# Designing a minibinder against a Bacteroidota thioesterase

The target is a thioesterase from Bacteroidota, or possibly one domain of it.

Target sequence: MDIKEVLKKFKYKTEIPIRFSDMDMFGHANNAVYLTYFEQARSNYWKDIIKWDWKKTGIIVAKAEVNYIKPIVLDEQIIAYVKTSRLGNSSWDIEYVLVCINEDETESLRTHGKSVQVAIDYQTNKPTPIPAEERYLMKNYDDIWLNEV

The site spans a sheet edge around target I59 to V66, neighbouring strands and loops, and a helical face bearing E39 and R42. The binder, 93 residues long, meets it mainly through its first helix, third strand and final loop.

Starting binder: NEEDEELREAIILRIAELIAKFVADPASFDEIKPEFADLVEQLAELEGLTVEAVEPGYSEDLGGPYIEALLTRKSDGSKVVWVKYKDDPELHQ

Modelled complex:
């Protein structure tokens, strides 16, 4: 995997704070907490770019998959790259790439993954179409229209 | 192909409905498990995976109840984990 070529596909990035409580007794991030790093990255992306209206529409993560490449350790500076990679009517895919920023400012791969989200109508507790504004923002920001046309 | 994409979407949406029921009432896991496990197996087949286990879990960091599936990739025998849960904005703010 050429990390520079992979990262060119992403427009959004955010720093992920690594906490002492994330570490096991060997100084490595616990496997379970990697999903929380994706969740933080997704939350930042939605706040900054998509402006998801949580009062109107809920979200179920129907699937989250994590691929562990190299352990994250406490003193690393971790950047998460996030993009929406597929838009269906009620579901959409988000891809994640977590890198460590080295002292020479190069980036080294730690983790990559994917999640599938479904928009939920709070009143019926059933899937509902992705709200039009949020769909447009994801589609436009991550250039998904190129894959649909 | 288009038929596989339509089937995948239907499976994903039904899984989401079952997750919503489970999160609202975790005691319902035994009730939903047969259908949920079948849907996960269908999704896994579309992705070239074999399902090993489907179990409930709880994580404060993930906003509470979740369901975990343990899978094996048919092509190389590697292990895959799928997690399914309700996204909770209050735990991210």
């Amino acid at each position: 995997m050429d990390i520079k070529e992979v990262l060119k596909k992403f427009k959004y990035k955010t720093e992920i704070p690594i906490r002492f409580s994330d570490m096991d007794m060997f100084g490595h991030a616990n496997n379970a907490v990697y999903l929380t790093y994706f969740e933080q990255a997704r939350s930042n992306y939605w706040k900054d770019i998509i402006k998801w209206d949580w009062k109107k529409t809920g979200i179920i993560v129907a699937k989250a998959e994590v691929n562990y490449i190299k352990p994250i350790v406490l003193d690393e500076q971790i950047i998460a790259y996030v993009k929406t990679s597929r838009l269906g009517n009620s579901s959409w895919d988000i891809e994640y790439v977590l890198v460590c920023i080295n002292e020479d400012e190069t980036e080294s791969l730690r983790t990559h993954g994917k999640s599938v989200q479904v928009a939920i109508d709070y009143q019926t507790n059933k899937p509902t179409p992705i709200p039009a504004e949020e769909r447009y923002l994801m589609k436009n920001y991550d250039d998904i229209w190129l894959n649909e046309v | 192909n288009e038929e596989d994409e339509e089937l995948r979407e239907a499976i994903i949406l039904r899984i989401a409905e079952l997750i919503a029921k489970f999160v609202a009432d975790p005691a319902s896991f035994d009730e939903i498990k047969p259908e949920f496990a079948d849907l996960v197996e269908q999704l896994a087949e579309l992705e070239g995976l074999t399902v090993e286990a489907v179990e409930p879990g709880y994580s404060e960091d993930l906003g509470g109840p979740y369901i975990e599936a343990l899978l094996t990739r048919k092509s190389d025998g590697s292990k895959v984990v799928w997690v399914k849960y309700k996204d909770d904005p209050e735990l991210h703010q």

All structures and outcomes here come from computational prediction, and real binding may differ. Each design is built on and compared with the baseline, the best binder so far. Changes are always to the binder.

## Design 1

Changing E to D at position 17 and V to R at position 81 is predicted to be strongly damaging. In the first helix, the shorter D17 forms a salt bridge with target K126 but loses target P127. On the third strand, R81 brushes more of the target than valine does, without gaining a firm contact. Either change could be responsible.

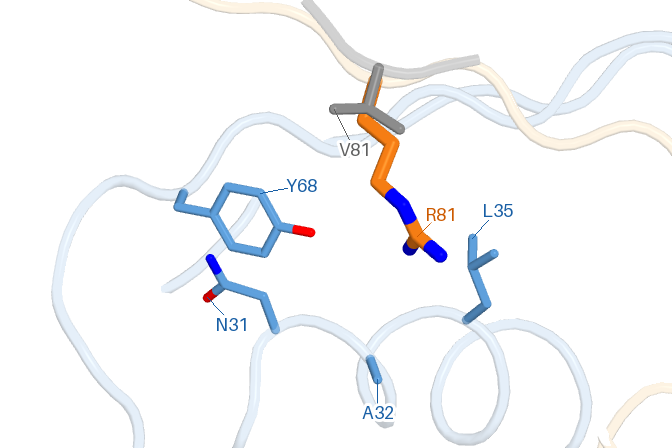
V to R at position 81 near target N31, A32, L35 and Y68, with the old side chain gray, the new one orange and target residues blue. Dashes in these pictures mark polar contacts in a single prediction; the text follows the consensus of the predictions, so the two can differ.

## Design 2

With L to H at position 62 and D to N at position 87, the modelled interface deteriorates. Loop residue 62 still rests against target L35. N87 trades a salt bridge with target R42 for hydrogen bonds to target E39 and R42, and leaves target W54. The lost charge may matter, as may the more polar histidine beside a leucine.

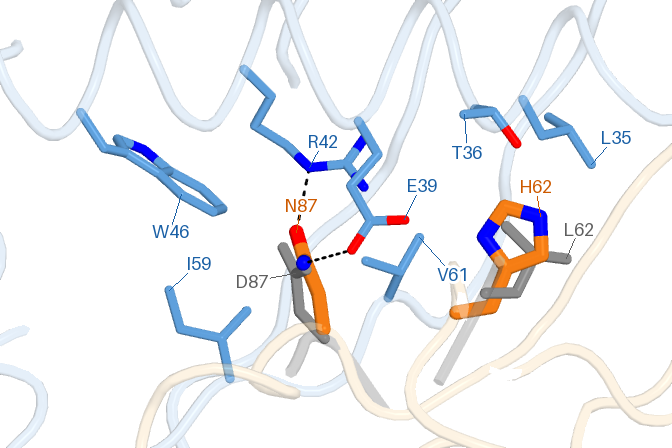
D to N at position 87 and L to H at position 62, with target L35, E39 and R42.

## Design 3

Together, L to Y at position 13 and I to M at position 15 are predicted to be neutral. Y13 keeps target P127 but gives up target S90 and V118, while M15 only grazes target A62. A new salt bridge from binder R8 to target D93 may offset the looser helix packing. The baseline stays.

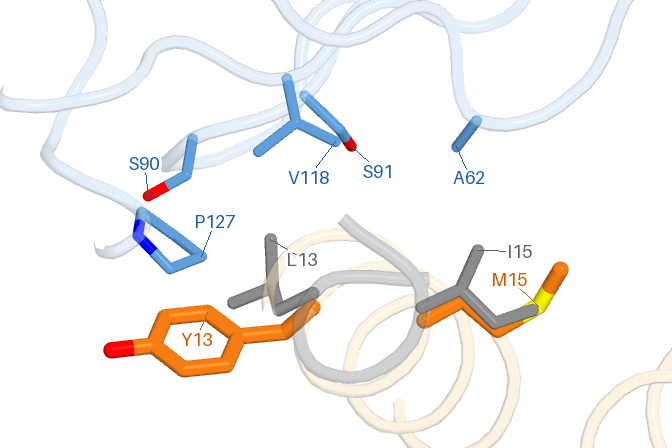
L to Y at position 13 and I to M at position 15, with target A62, V118 and P127.

## Design 4

The modelled interface deteriorates sharply with R to K at position 8 and E to W at position 17. Neither residue at position 8 holds a steady contact. W17 stays against target K126 but loses target P127, as D17 does in design 1. This hints that glutamate fits best, though neither replacement is tested alone.

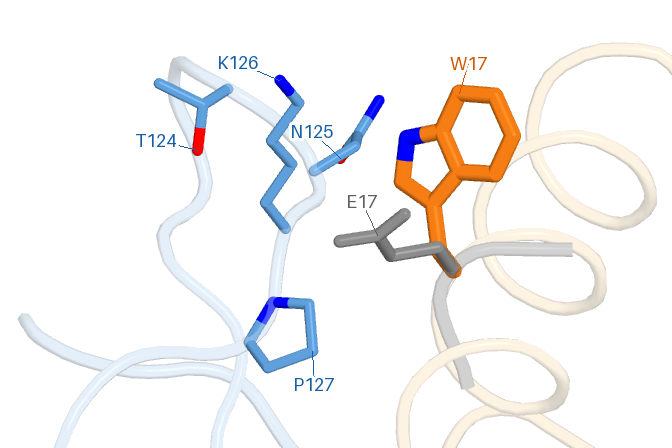
E to W at position 17, beside target K126 and P127.

## Design 5

Changing L to E at position 13 and E to A at position 47 is predicted to be highly deleterious. E13 hydrogen-bonds to target S90 but leaves target V118, and A47 removes the second helix's salt bridge to target K63. Design 3 tolerates losing the V118 contact, so the missing bridge or the new charge near a hydrophobic patch is a likelier cause.

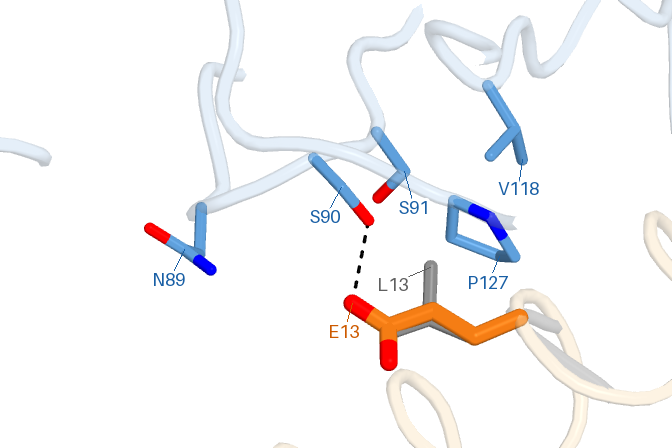
L to E at position 13, with target S90, V118 and P127.

## Design 6

Changing K to R at position 86 and D to E at position 87 is predicted to be advantageous. Binder R86 still lies against target I60 and adds a hydrogen bond to target N125. E87 keeps the salt bridge to target R42 and the backbone bond to target I59, and now also touches target W46. Both changes preserve charge while extending reach, and both enter the baseline.

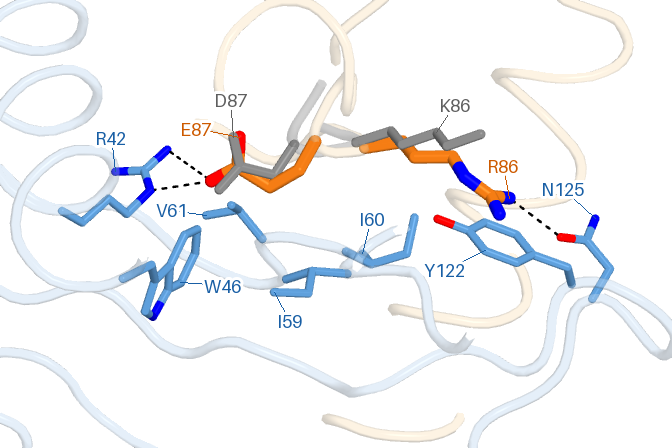
K to R at position 86 and D to E at position 87, with target R42, W46, I60 and N125.

## Design 7

With E to Y at position 9 and I to Q at position 19, the modelled interface deteriorates greatly. Y9 hydrogen-bonds to target R86 and D93, giving up glutamate's salt bridge to that arginine and its bond to target S91. Q19 bonds to the backbone of target V61 but puts a polar group against target I60. The new bonds apparently cannot replace the original charge and hydrophobic fit.

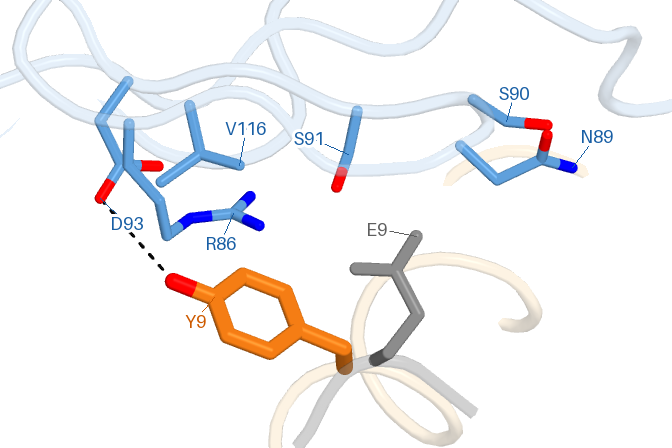
E to Y at position 9, with target R86, S91 and D93.

## Design 8

The modelled interface improves with I to L at position 12 and L to R at position 91. L12 keeps target V116 but releases target A62. In the final loop, R91 turns a glancing contact into a salt bridge with target E39. Binder E5 and R8 also gain salt bridges, to target R86 and D93 respectively. Better charge pairing plausibly explains the gain, and both changes are carried forward.

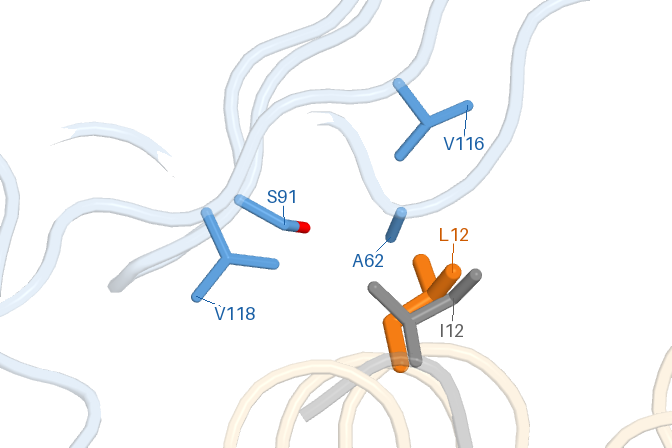
I to L at position 12, with target A62, V116 and V118.

## Design 9

The pair L to F at position 13 and W to Y at position 82 is predicted to be severely damaging. F13 retains only target P127, much like the tolerated Y13. Y82 still lies across target K63 and E65 but lacks tryptophan's hydrogen bond to E65, which makes this strand position the stronger suspect.

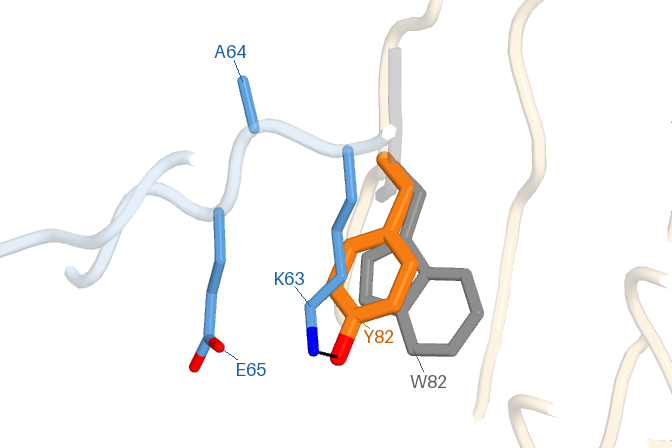
W to Y at position 82, beside target K63 and E65.

## Design 10

Changing E to D at position 87 and P to D at position 89 is predicted to be deleterious. D87 keeps its salt bridge to target R42 but no longer reaches target W46 or V61. D89 still touches target W54, though a carboxylate probably suits that ring less than proline does and may loosen the loop.

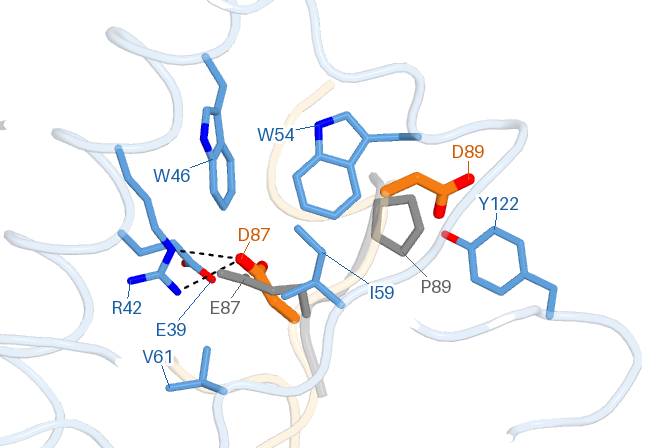
E to D at position 87 and P to D at position 89, with target R42, W46, W54 and V61.

## Design 11

With E to K at position 5 and I to R at position 15, the modelled interface deteriorates badly. K5 loses the salt bridge to target R86, while R15 gains a hydrogen bond to the backbone of target A62. Binder R8 also loses target D93, and binder E9 loses backbone bonds to target N89 and S90. Extra positive charge may unsettle the helix on this arginine- and lysine-bearing surface.

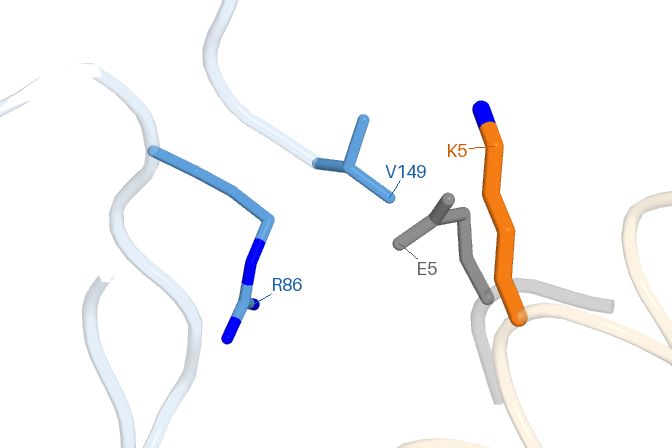
E to K at position 5, with target R86 and V149.

## Design 12

The combination of V to L at position 81 and Q to Y at position 93 is predicted to be damaging. Like valine, L81 just skims target A64 and E65. At the chain's end, Y93 keeps a faint contact with target K47 and loses one with target W54. These small differences do not explain the result.

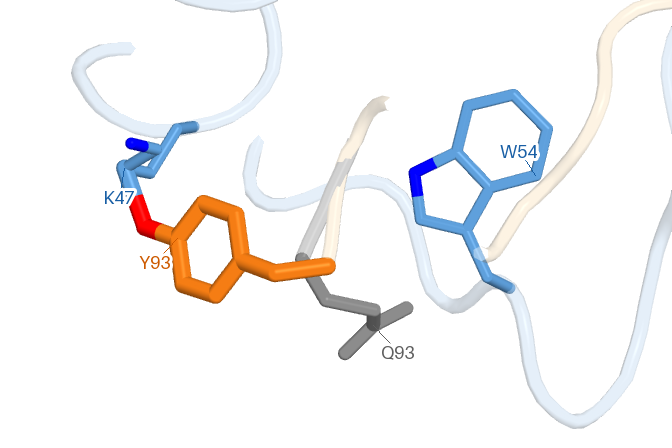
Q to Y at position 93, near target K47 and W54.

## Design 13

Changing A to V at position 20 and K to H at position 84 is predicted to be beneficial. V20 settles against target I60 and N125, which alanine scarcely reaches. H84 keeps the hydrogen bond to the backbone of target A62 and adds contact with target K63. Filling a gap and removing a positive charge beside that lysine may both help. This becomes the baseline.

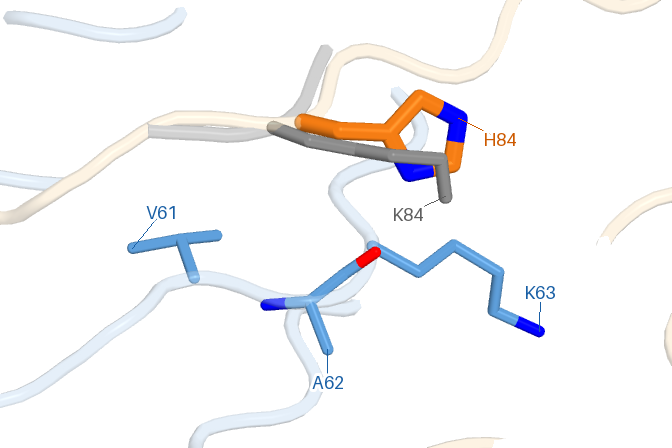
K to H at position 84, with target V61, A62 and K63.

## Design 14

Changing I to V at position 11 and L to N at position 13 is predicted to be tolerated, with no clear gain. Position 11 has no lasting target contact either way. N13 keeps target P127 and drops target S90 and V118, again suggesting that leucine's fuller packing is dispensable. The baseline is unchanged.

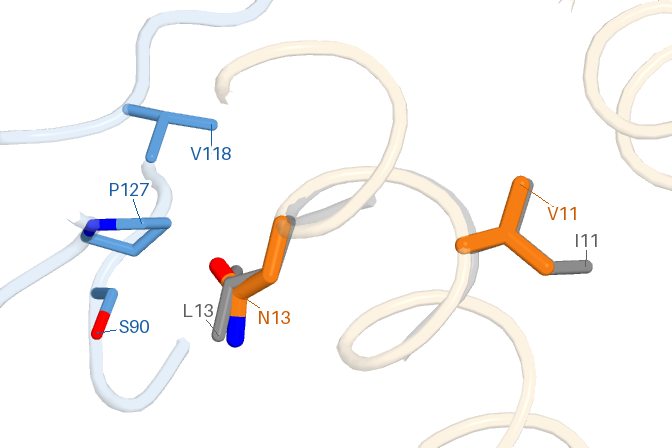
I to V at position 11 and L to N at position 13, with target S90, V118 and P127.

## Design 15

E to L at position 5 with L to Q at position 13 is predicted to be neutral. L5 replaces the salt bridge to target R86 with simple packing, and Q13 touches target S90 and P127 but not V118. Losing that bridge alone therefore seems unlikely to explain design 11. Neither change is kept.

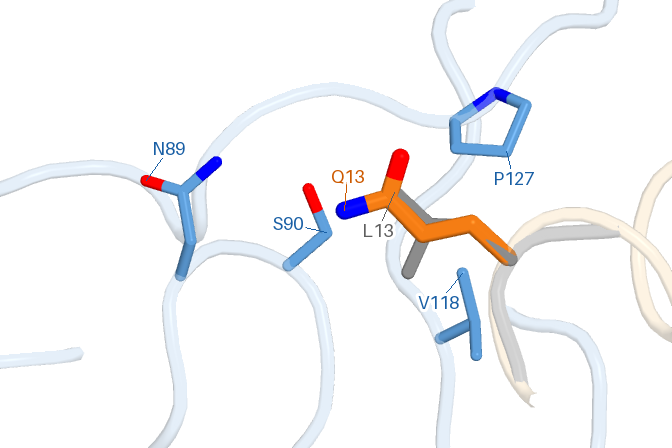
L to Q at position 13, with target S90, V118 and P127.

## Design 16

The modelled interface deteriorates with E to L at position 9 and D to E at position 61. Loop residue 61 lies against target T36 in both forms. Leucine cannot make E9's hydrogen bonds to the backbone of target N89, S90 and S91 or to the S91 side chain. Alongside design 7, this suggests that the turn favors a carboxylate.

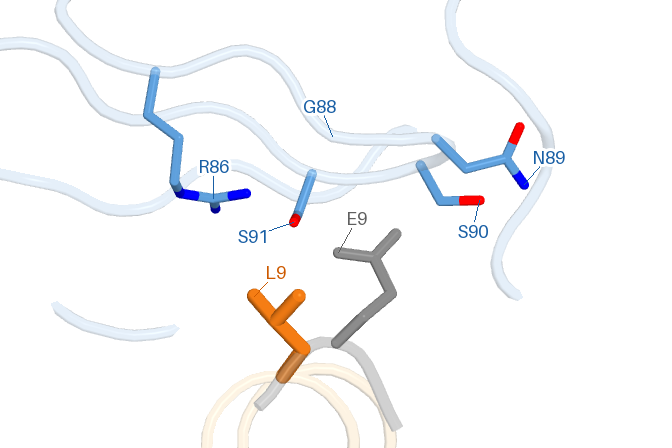
E to L at position 9, with target N89, S90 and S91.

## Design 17

Changing W to R at position 82 and H to D at position 92 is predicted to be strongly deleterious. R82 pairs with target E65 but sits near the like-charged target K63, and binder R73 loses its own bridge to E65. D92 abandons target S43, W46 and W54 and approaches the acidic target E39. Repulsion and lost packing could contribute at either site.

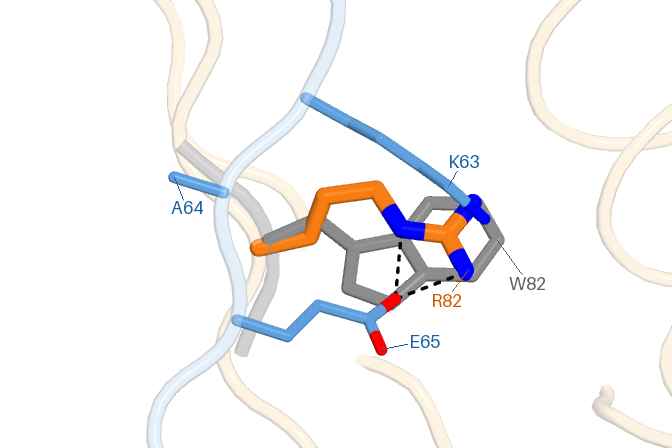
W to R at position 82, with target K63, A64 and E65.

## What the predictions favor

Design 13 is the best overall, with a confidently modelled interface predicted to be far better than the starting one. It carries L12, V20, H84, R86, E87 and R91. These arrive in pairs, so their individual contributions are unresolved.

Final binder: NEEDEELREAILLRIAELIVKFVADPASFDEIKPEFADLVEQLAELEGLTVEAVEPGYSEDLGGPYIEALLTRKSDGSKVVWVHYREDPERHQ

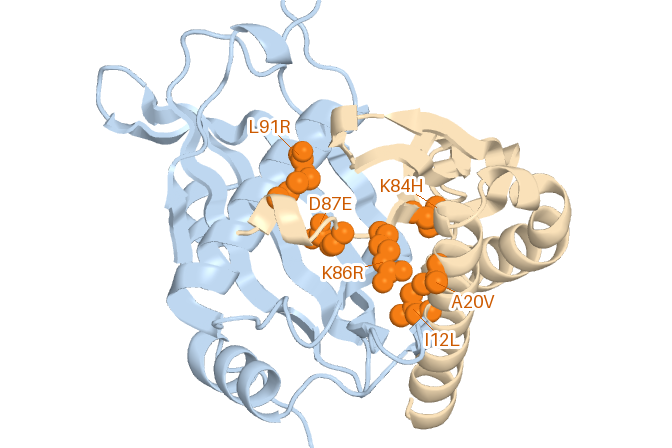
The final complex, with the target pale blue, the binder pale orange and side chains that differ from the start as orange spheres.

The predictions favor a binder that pairs its backbone with the target's sheet edge, joining binder positions 83, 85 and 87 to target A64, V61 and I59. Beside this, hydrophobic helix residues at 12, 16, 19 and 20 cover target V116, V118 and I60. Binder position 13 is more forgiving, accepting Y, N or Q in the combinations tried.

Around that core, the favored binder has glutamate at 9 for the target's N89 to S91 turn, at 17 against target P127, at 47 for target K63 and at 87 for target R42. Arginines at binder positions 86 and 91 reach target N125 and E39. Binder W82 and H84 lie against target K63, while binder P89 and H92 meet target W54.

The predictions argue against replacing binder E9, E17 or W82, shortening or neutralizing E87, adding positive charge at binder positions 5 and 15, and placing aspartate at 89 or 92, although each was tested alongside another change. A new hydrogen bond or salt bridge is no guarantee of improvement: the favored designs add contacts while preserving the main ones already there.